Designing a minibinder against ribulose-phosphate 3-epimerase

The target is ribulose-phosphate 3-epimerase from Blautia.

Target sequence: MRMYHIAPTLLCADLFQMRESMDILDRMGIDWFHIDVMDGSFVPNFAFGTDFLRQMTAVGKSPFYLHLMVTRPEEYVDLYAEAGVEYYCFHYEAVKNPFRLCQKIRVQGMKPAIALNPAAPIHVLRDLIPYLDAVTLMSVEPGFSGQNFMDFTYRRIGALRAMAKGHKLLIEVDGGIDNEIAKKCIDAGCDVVVGGYFTLFQKGKSIEDNYEAFQRAVEGCRTGG

Starting binder sequence: MTDPDFTPADEAAAREAVRLYKSSTFDSPETYRERRRIYAELWKRFGTGNKALEAIIERLFRE

Modelled complex:
């Protein structure tokens, strides 16, 4: 029986123990690895180069969900398809022609997804939903880990779930999520939360202990499945 | 188009990849690996950015 609701962000993993961390997470069960790419332009930070990503996809057994915080997400579709990425998530705010990009992503064997910054209205997604496999709702502004969750995100999850009624759409929520917030997100209609410093990678605790605590916290949540 | 002609076997492979894509919102690792294997075989023959391959796959998605 599946019970996950979690996608670890490898941005929060110990880089010197990445292989071991991925092996543990694959063994215990996750929805996907959440991989951040930051170009220093869309956000004032840099994350994971392509060669490192290829090394991760060569050993990881769970799907890879690529969160692209970059100004020109149209330019990397072929590159990341070859790298073994399953979900290609671009920010709505970075793209003039999102329908065209979704089609290119799908044709290259990946699942198109859109990330939406906290200030962006949910309704911009209305006509895009049939062309998307997933949405990432940011519950913090993108670019840095360790920020505090914005409580209005619960309302935004509910609004998106209602808008997506009748369509297959996964809702991921990313930013500042601890176990209690995760339960509330799932109850509001979220399928998967991104697990970082407040869940899977808590200082002084093993990934296994953190994972078990997370699963206990969300055990009563059965939204989507 | 100057791209190589696709055989019925190439089209069958593309059709299976599209079928697997549509089969579940949550791909199992098995389903994901099979779709990726099929794409790797097609890319080996035609290249990742091949426009004729893209057009065939686009058509198959519309069916």
């Amino acid at each position: 029986m599946r019970m996950y609701h979690i996608a670890p962000t490898l941005l929060c993993a110990d880089l010197f123990q990445m292989r071991e961390s991925m092996d543990i997470l694959d063994r215990m069960g996750i929805d996907w690895f959440h991989i951040d790419v930051m170009d220093g332009s869309f956000v004032p930070n840099f994350a994971f180069g392509t060669d490192f990503l290829r090394q991760m996809t060569a050993v990881g057994k769970s799907p890879f969900y690529l969160h692209l915080m970059v100004t020109r997400p149209e330019e990397y579709v072929d590159l990341y398809a070859e790298a073994g990425v399953e979900y290609y998530c671009f920010h709505y705010e970075a793209v003039k022609n999102p329908f065209r990009l979704c089609q290119k992503i799908r044709v290259q064997g990946m699942k198109p997804a859109i990330a939406l910054n906290p200030a962006a209205p949910i309704h911009v997604l209305r006509d895009l939903i049939p062309y998307l496999d997933a949405v990432t709702l940011m519950s913090v502004e993108p670019g840095f880990s360790g920020q505090n969750f914005m409580d209005f995100t619960y309302r935004r999850i509910g609004a998106l779930r209602a808008m997506a009624k009748g369509h297959k759409l996964l809702i991921e929520v990313d930013g500042g999520i601890d176990n209690e917030i995760a339960k509330k997100c799932i109850d509001a209609g979220c399928d998967v939360v991104v697990g970082g410093y407040f869940t899977l990678f808590q200082k002084g605790k093993s990934i296994e202990d953190n994972y078990e605590a997370f699963q206990r916290a969300v055990e009563g949540c059965r939204t989507g499945g | 188009m100057t791209d190589p002609d696709f055989t019925p076997a190439d089209e069958a492979a593309a059709r299976e990849a599209v079928r697997l894509y549509k089969s579940s919102t949550f791909d199992s690792p098995e389903t994901y690996r099979e779709r990726r294997r099929i794409y790797a075989e097609l890319w080996k023959r035609f290249g990742t950015g091949n426009k004729a391959l893209e057009a065939i796959i686009e058509r198959l998605f519309r069916e």

Every structure and outcome here reflects how a prediction model sees the interface, and none comes from a laboratory measurement.

What happens when the binder takes the mutations D27G and Y39L? The variant ranks worse than the starting design, which remains the baseline, the best design so far. In the baseline, D27 forms a salt bridge from a loop to the target's K111, while Y39 in helix 2 lies against target residues V107 to G109 and hydrogen-bonds to the V107 backbone. Glycine gives up the charge and leucine the hydroxyl, but the variant cannot be placed confidently, so its contacts are unknown.

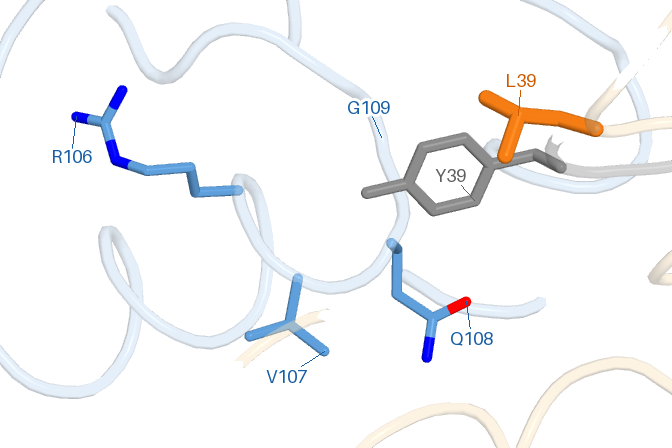
Y39L beside target residues R106 to G109, with the old side chain in gray, the new one in orange and the target's residues in blue. Here and below, any dashes link polar atoms that lie close in one sampled model; some don't hold up in repeat predictions, and the text doesn't count them.

How do R35K, E54R and E58V fare together? They are predicted to weaken binding greatly and leave no reliable placement. The binder's R35 normally pairs with the target's E86 and hydrogen-bonds to its G109 backbone, while E54 and E58 in helix 3 rest on the target's V107. Lysine may not reproduce arginine's bonds, though the charge reversal at 54 could matter as much.

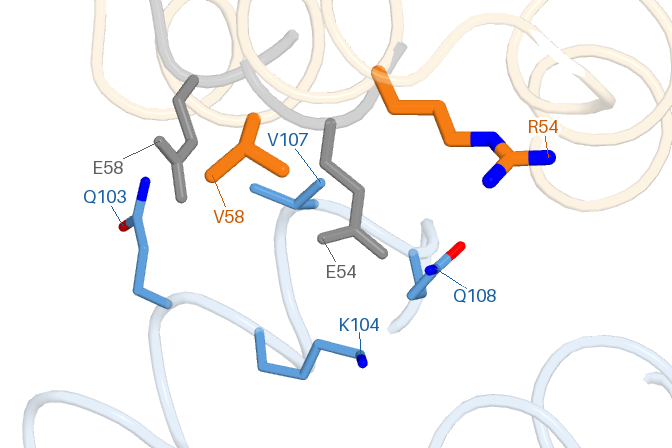
E54R and E58V, overlaid on the baseline's pose, near target residues Q103, K104, V107 and Q108.

What if R35K comes with F26I instead? This is a poorer predicted binder than the baseline, with an uncertain position on the target. Besides altering R35, it removes the loop's aromatic ring from against the target's L170. Either loss could be responsible.

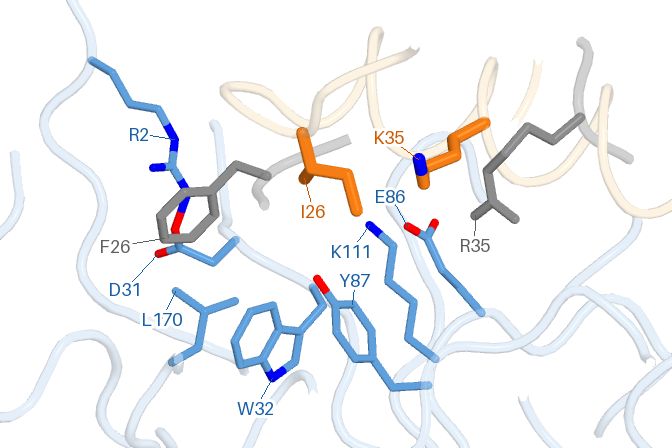
F26I and R35K, overlaid on the baseline's pose, with target residues including E86, K111 and L170.

What do R33Y and R36Q do in helix 2? The variant ranks far worse, and no dependable complex emerges. The binder's R33 only grazes the target's K61, whereas R36 hydrogen-bonds to the target backbone at A81 and E82. That makes R36Q the likelier cause, since a shorter, neutral side chain may suit those carbonyls less well.

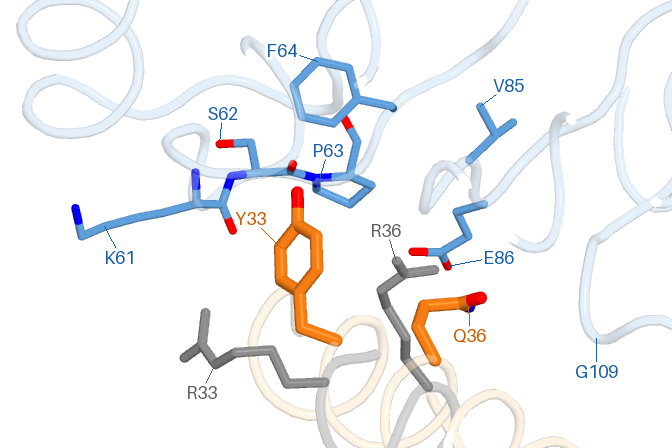
R36Q and R33Y, overlaid on the baseline's pose, with target residues including K61 to F64, V85 and E86.

How does helix 3 respond to E58T and F61W? The pair is predicted to weaken binding. In the baseline, E58 touches the target's Q103 and V107, and F61 leans on its R106. Threonine has less reach and tryptophan needs more room, but without a trustworthy structure neither explanation can be checked.

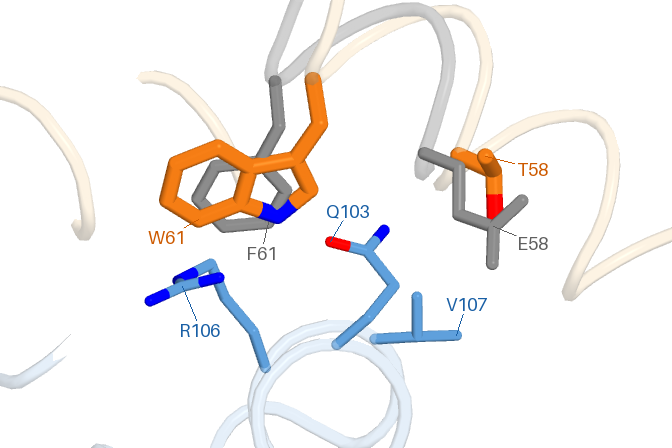
E58T and F61W beside target residues Q103, R106 and V107.

What is the effect of Y21F with T25I? The result is a much poorer predicted binder, with no settled placement. Y21 in helix 1 sits against the target's R106 and K111 and hydrogen-bonds to its D133, a bond phenylalanine cannot make. The binder's T25, next to the target's L170, also loses a hydroxyl, so the cost cannot be assigned to Y21F alone.

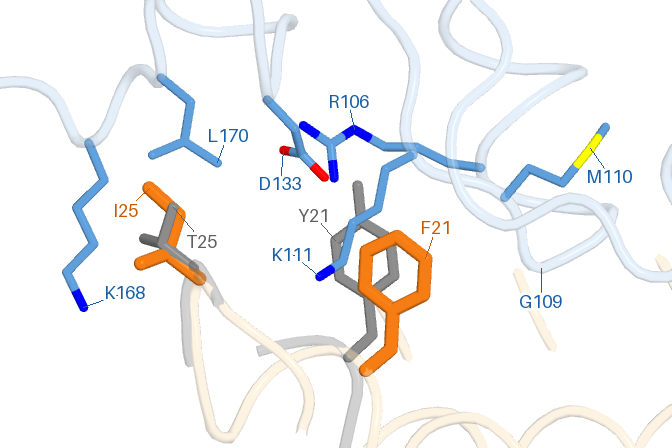
Y21F and T25I with target residues including R106, K111, D133 and L170.

Where do R36S and E54A leave the design? It ranks far worse, and its docking is unresolved. The baseline's R36 reaches the target backbone at A81 and E82, and its E54 hydrogen-bonds to the target's Q108. Serine is probably too short for the first role, and alanine has no polar group for the second.

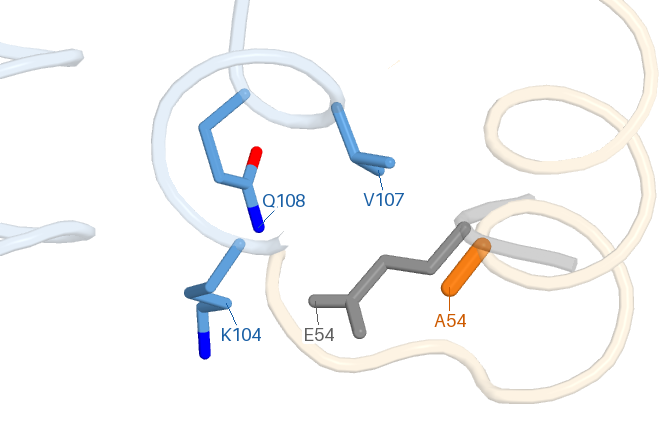
E54A, overlaid on the baseline's pose, near target residues K104, V107 and Q108.

What about D27W with Y39F? These mutations are predicted to weaken binding, and the new contacts cannot be read with confidence. Position 39 keeps its ring but loses the hydroxyl that bonds to the target's V107 backbone. Position 27 trades its salt bridge with the target's K111 for a large ring that may fit the loop poorly.

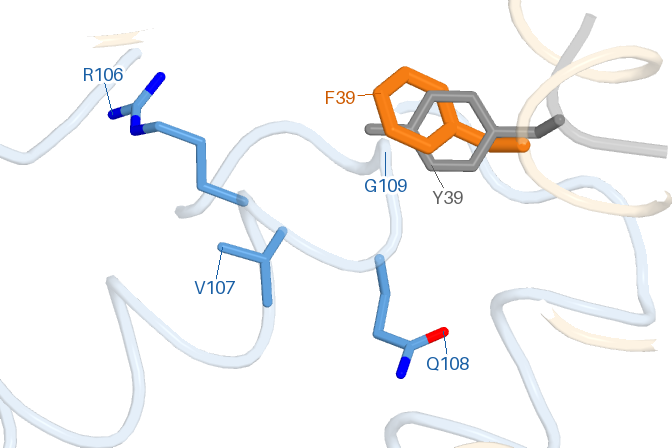
Y39F beside target residues R106 to G109.

How do E58A and F61L compare with the baseline? They make a poorer predicted binder that lacks a convincing placement. Both shrink side chains in helix 3, which may thin its coverage of the target's Q103, R106 and V107. The pairing does not show whether both mutations carry a cost.

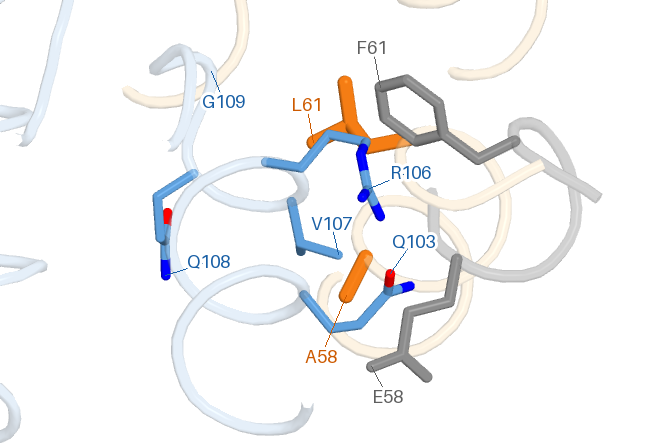
E58A and F61L, overlaid on the baseline's pose, near target residues Q103 and R106 to G109.

What follows from F26D and F61Y? The variant ranks worse, and its binding geometry is uncertain. Aspartate puts a charge where the binder's F26 meets the target's hydrophobic L170, a plausible mismatch. Tyrosine adds only a hydroxyl to the ring facing the target's R106, but it may contribute too.

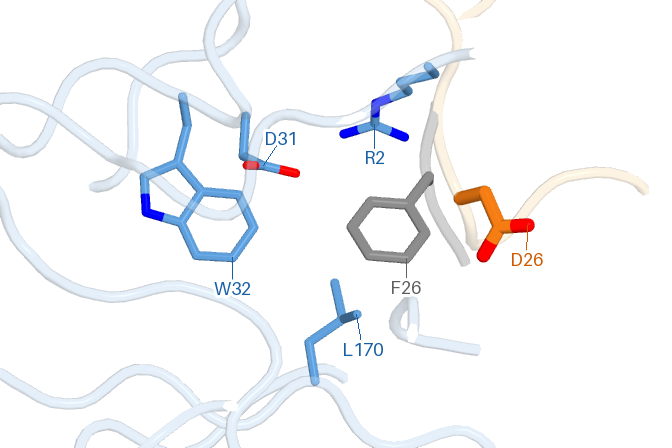
F26D beside target residues R2, D31, W32 and L170.

How does the binder take to R36L and E54W? They are predicted to weaken binding sharply, with no credible complex to inspect. Leucine cannot replace the hydrogen bonds from R36 to the target backbone, and tryptophan brings bulk where E54 bonds to the target's Q108. One or both sites may need polar chemistry, and the starting design is still the baseline.

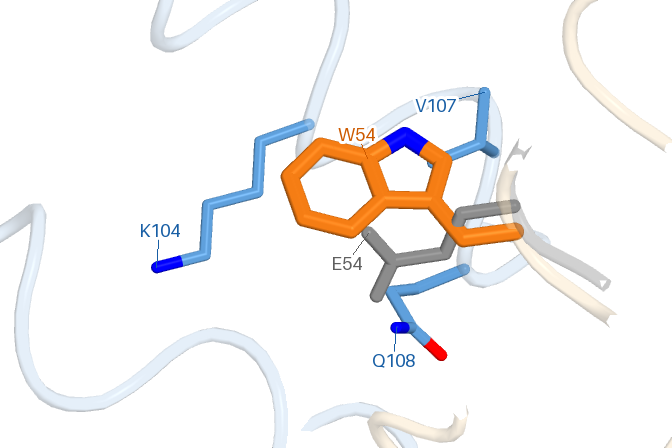
E54W beside target residues K104, V107 and Q108.

What comes of combining R36K, W43F and I57V? The variant ranks better and becomes the baseline. K36 stays against the target's G84 but gives up the backbone bonds to its A81 and E82, while F43 and V57 keep their predecessors' contacts with the target's A81 and V107, respectively. Elsewhere, the binder's Y21, F26 and Y32 gain packing on the target's D133, D31 and S62, in that order, and Y39 loses its backbone bond.

Arginine's particular bonds are therefore dispensable here. Since glutamine, serine and leucine at 36 all appear in much poorer variants, positive charge may be what counts, although no variant isolates it.

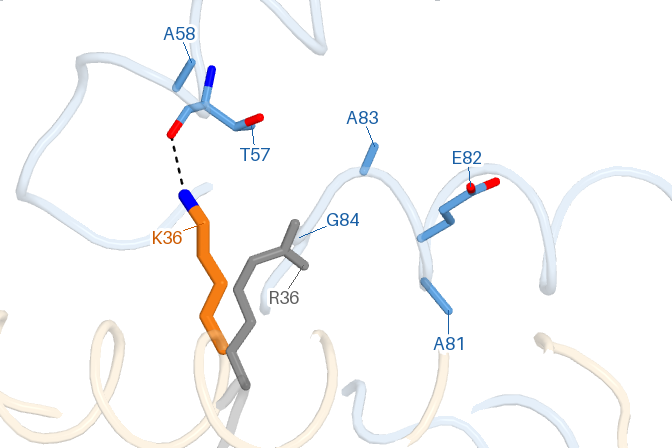
R36K beside target residues T57, A58 and A81 to G84.

What do R33Q and T48V change? They are predicted to strengthen binding, and both are carried forward. In the baseline, R33 now hydrogen-bonds to the target's K61 backbone, and Q33 keeps that bond while reaching the neighboring G60 backbone. V48, similar in shape to threonine, retains the packing on the target's D78 and E82. The added bond is a possible reason for the gain, but valine may share the credit.

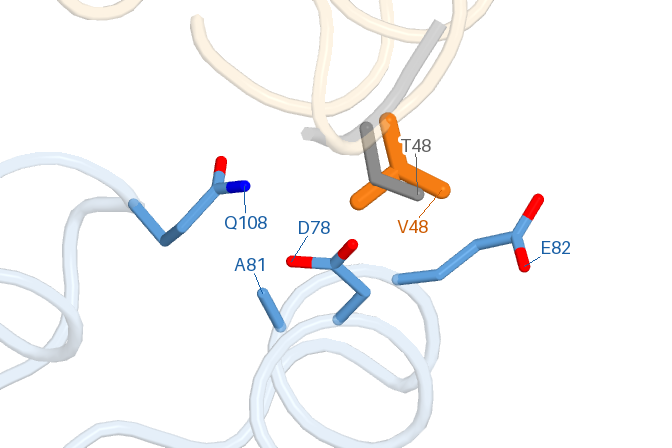
T48V beside target residues D78, A81, E82 and Q108.

How does Y32R fare alongside F61L? The variant ranks far worse and is set aside. The binder's Y32 lies across target residues K61 to F64 and E86 and hydrogen-bonds to the target's G84 backbone. Arginine bonds to the K61 backbone instead and keeps packing only on P63 and E86. L61 still meets the target's R106 and adds V107, while the binder's Y21 leaves the target's D133 and picks up its G109 and M110. Losing the broad aromatic contact may be costly, though F61L has also appeared in another poorer variant.

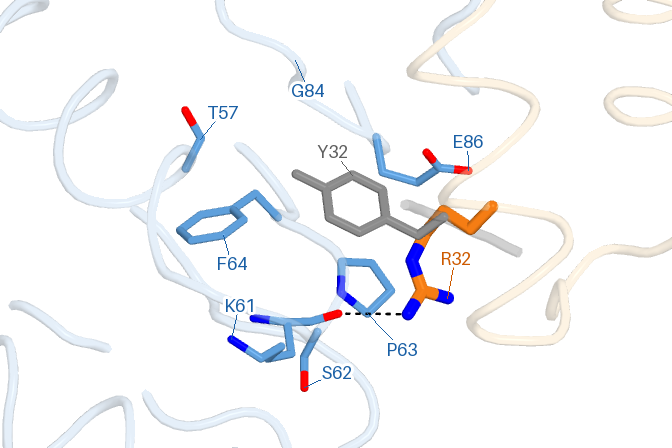
Y32R with target residues including K61 to F64, G84 and E86.

What happens when Y39L is paired with E58Q? Predicted binding is about unchanged, so the baseline stays. L39 touches the target's G109 just as tyrosine does, and Q58 stays on the target's V107 while losing glutamate's hydrogen bond to its Q103. Neither the ring nor that bond appears essential in this baseline.

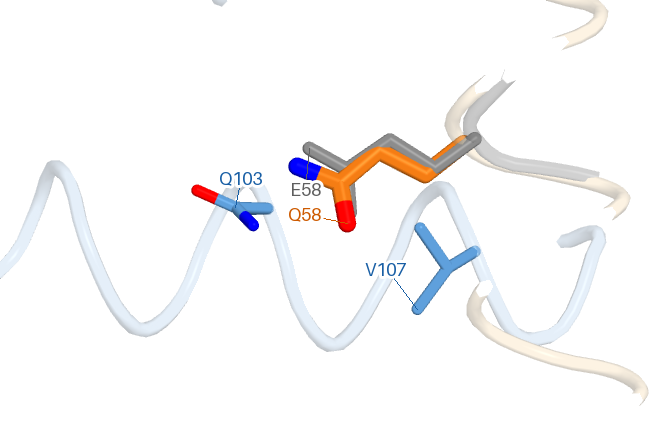
E58Q beside target residues Q103 and V107.

What results from D27P with E58A? This is a better predicted binder, and both mutations are kept. D27 has a salt bridge to the target's K111 but also sits near its negatively charged E86. Proline drops both charge interactions and nestles against the target's W32, P63, E86 and Y87. A58 loses the bond to the target's Q103 and scarcely reaches its V107, and the binder's F26 loses contact with the target's W32 and V192.

Glycine and tryptophan also remove the charge at 27, yet appear in poorer variants, so proline's compact, rigid ring may be the advantage. Those variants have different partner mutations and an earlier baseline, which limits the comparison.

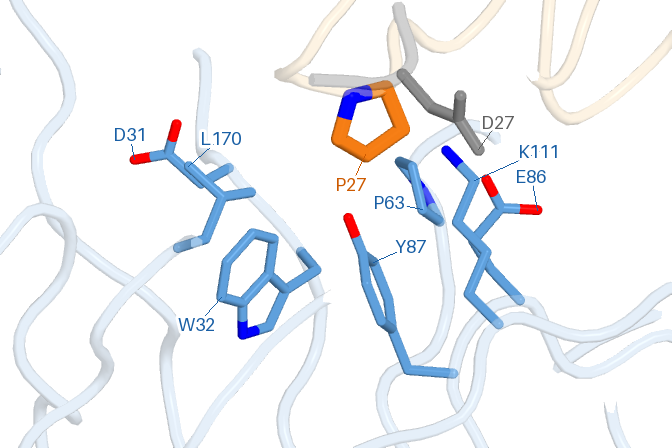
D27P with target residues including W32, P63, E86, Y87 and K111.

Which design ranks best overall? It carries D27P, R33Q, R36K, W43F, T48V, I57V and E58A, ranks far better than the start, and has a confidently predicted interface.

Final binder sequence: MTDPDFTPADEAAAREAVRLYKSSTFPSPETYQERKRIYAELFKRFGVGNKALEAIVARLFRE

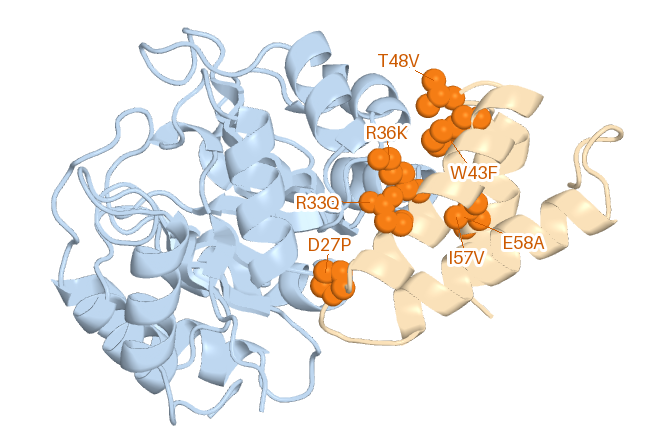
The whole final complex, with the target in pale blue, the binder in pale orange and side chains that differ from the start as orange spheres.

What does this target want from a binder? The predictions favor tyrosines at 21 and 32, which combine packing with hydrogen bonds to the target's D133 and G84 backbone, and phenylalanines at 26 and 61, against its L170 and R106. They favor arginine at 35 opposite the target's E86, lysine at 36 reaching its T57 backbone, and glutamate at 54, which in the final design pairs with its K104 and bonds to its Q108. Proline at 27, glutamine at 33, phenylalanine at 43 and valines at 48 and 57 complete the preferred binder surface, while 39 and 58 look more tolerant.

The predictions disfavor variants that replace the aromatic residues at 21, 26, 32 or 61, swap R35 for lysine, neutralize 36 or remove the acid at 54. Because the mutations always come in groups, each of these preferences is an inference.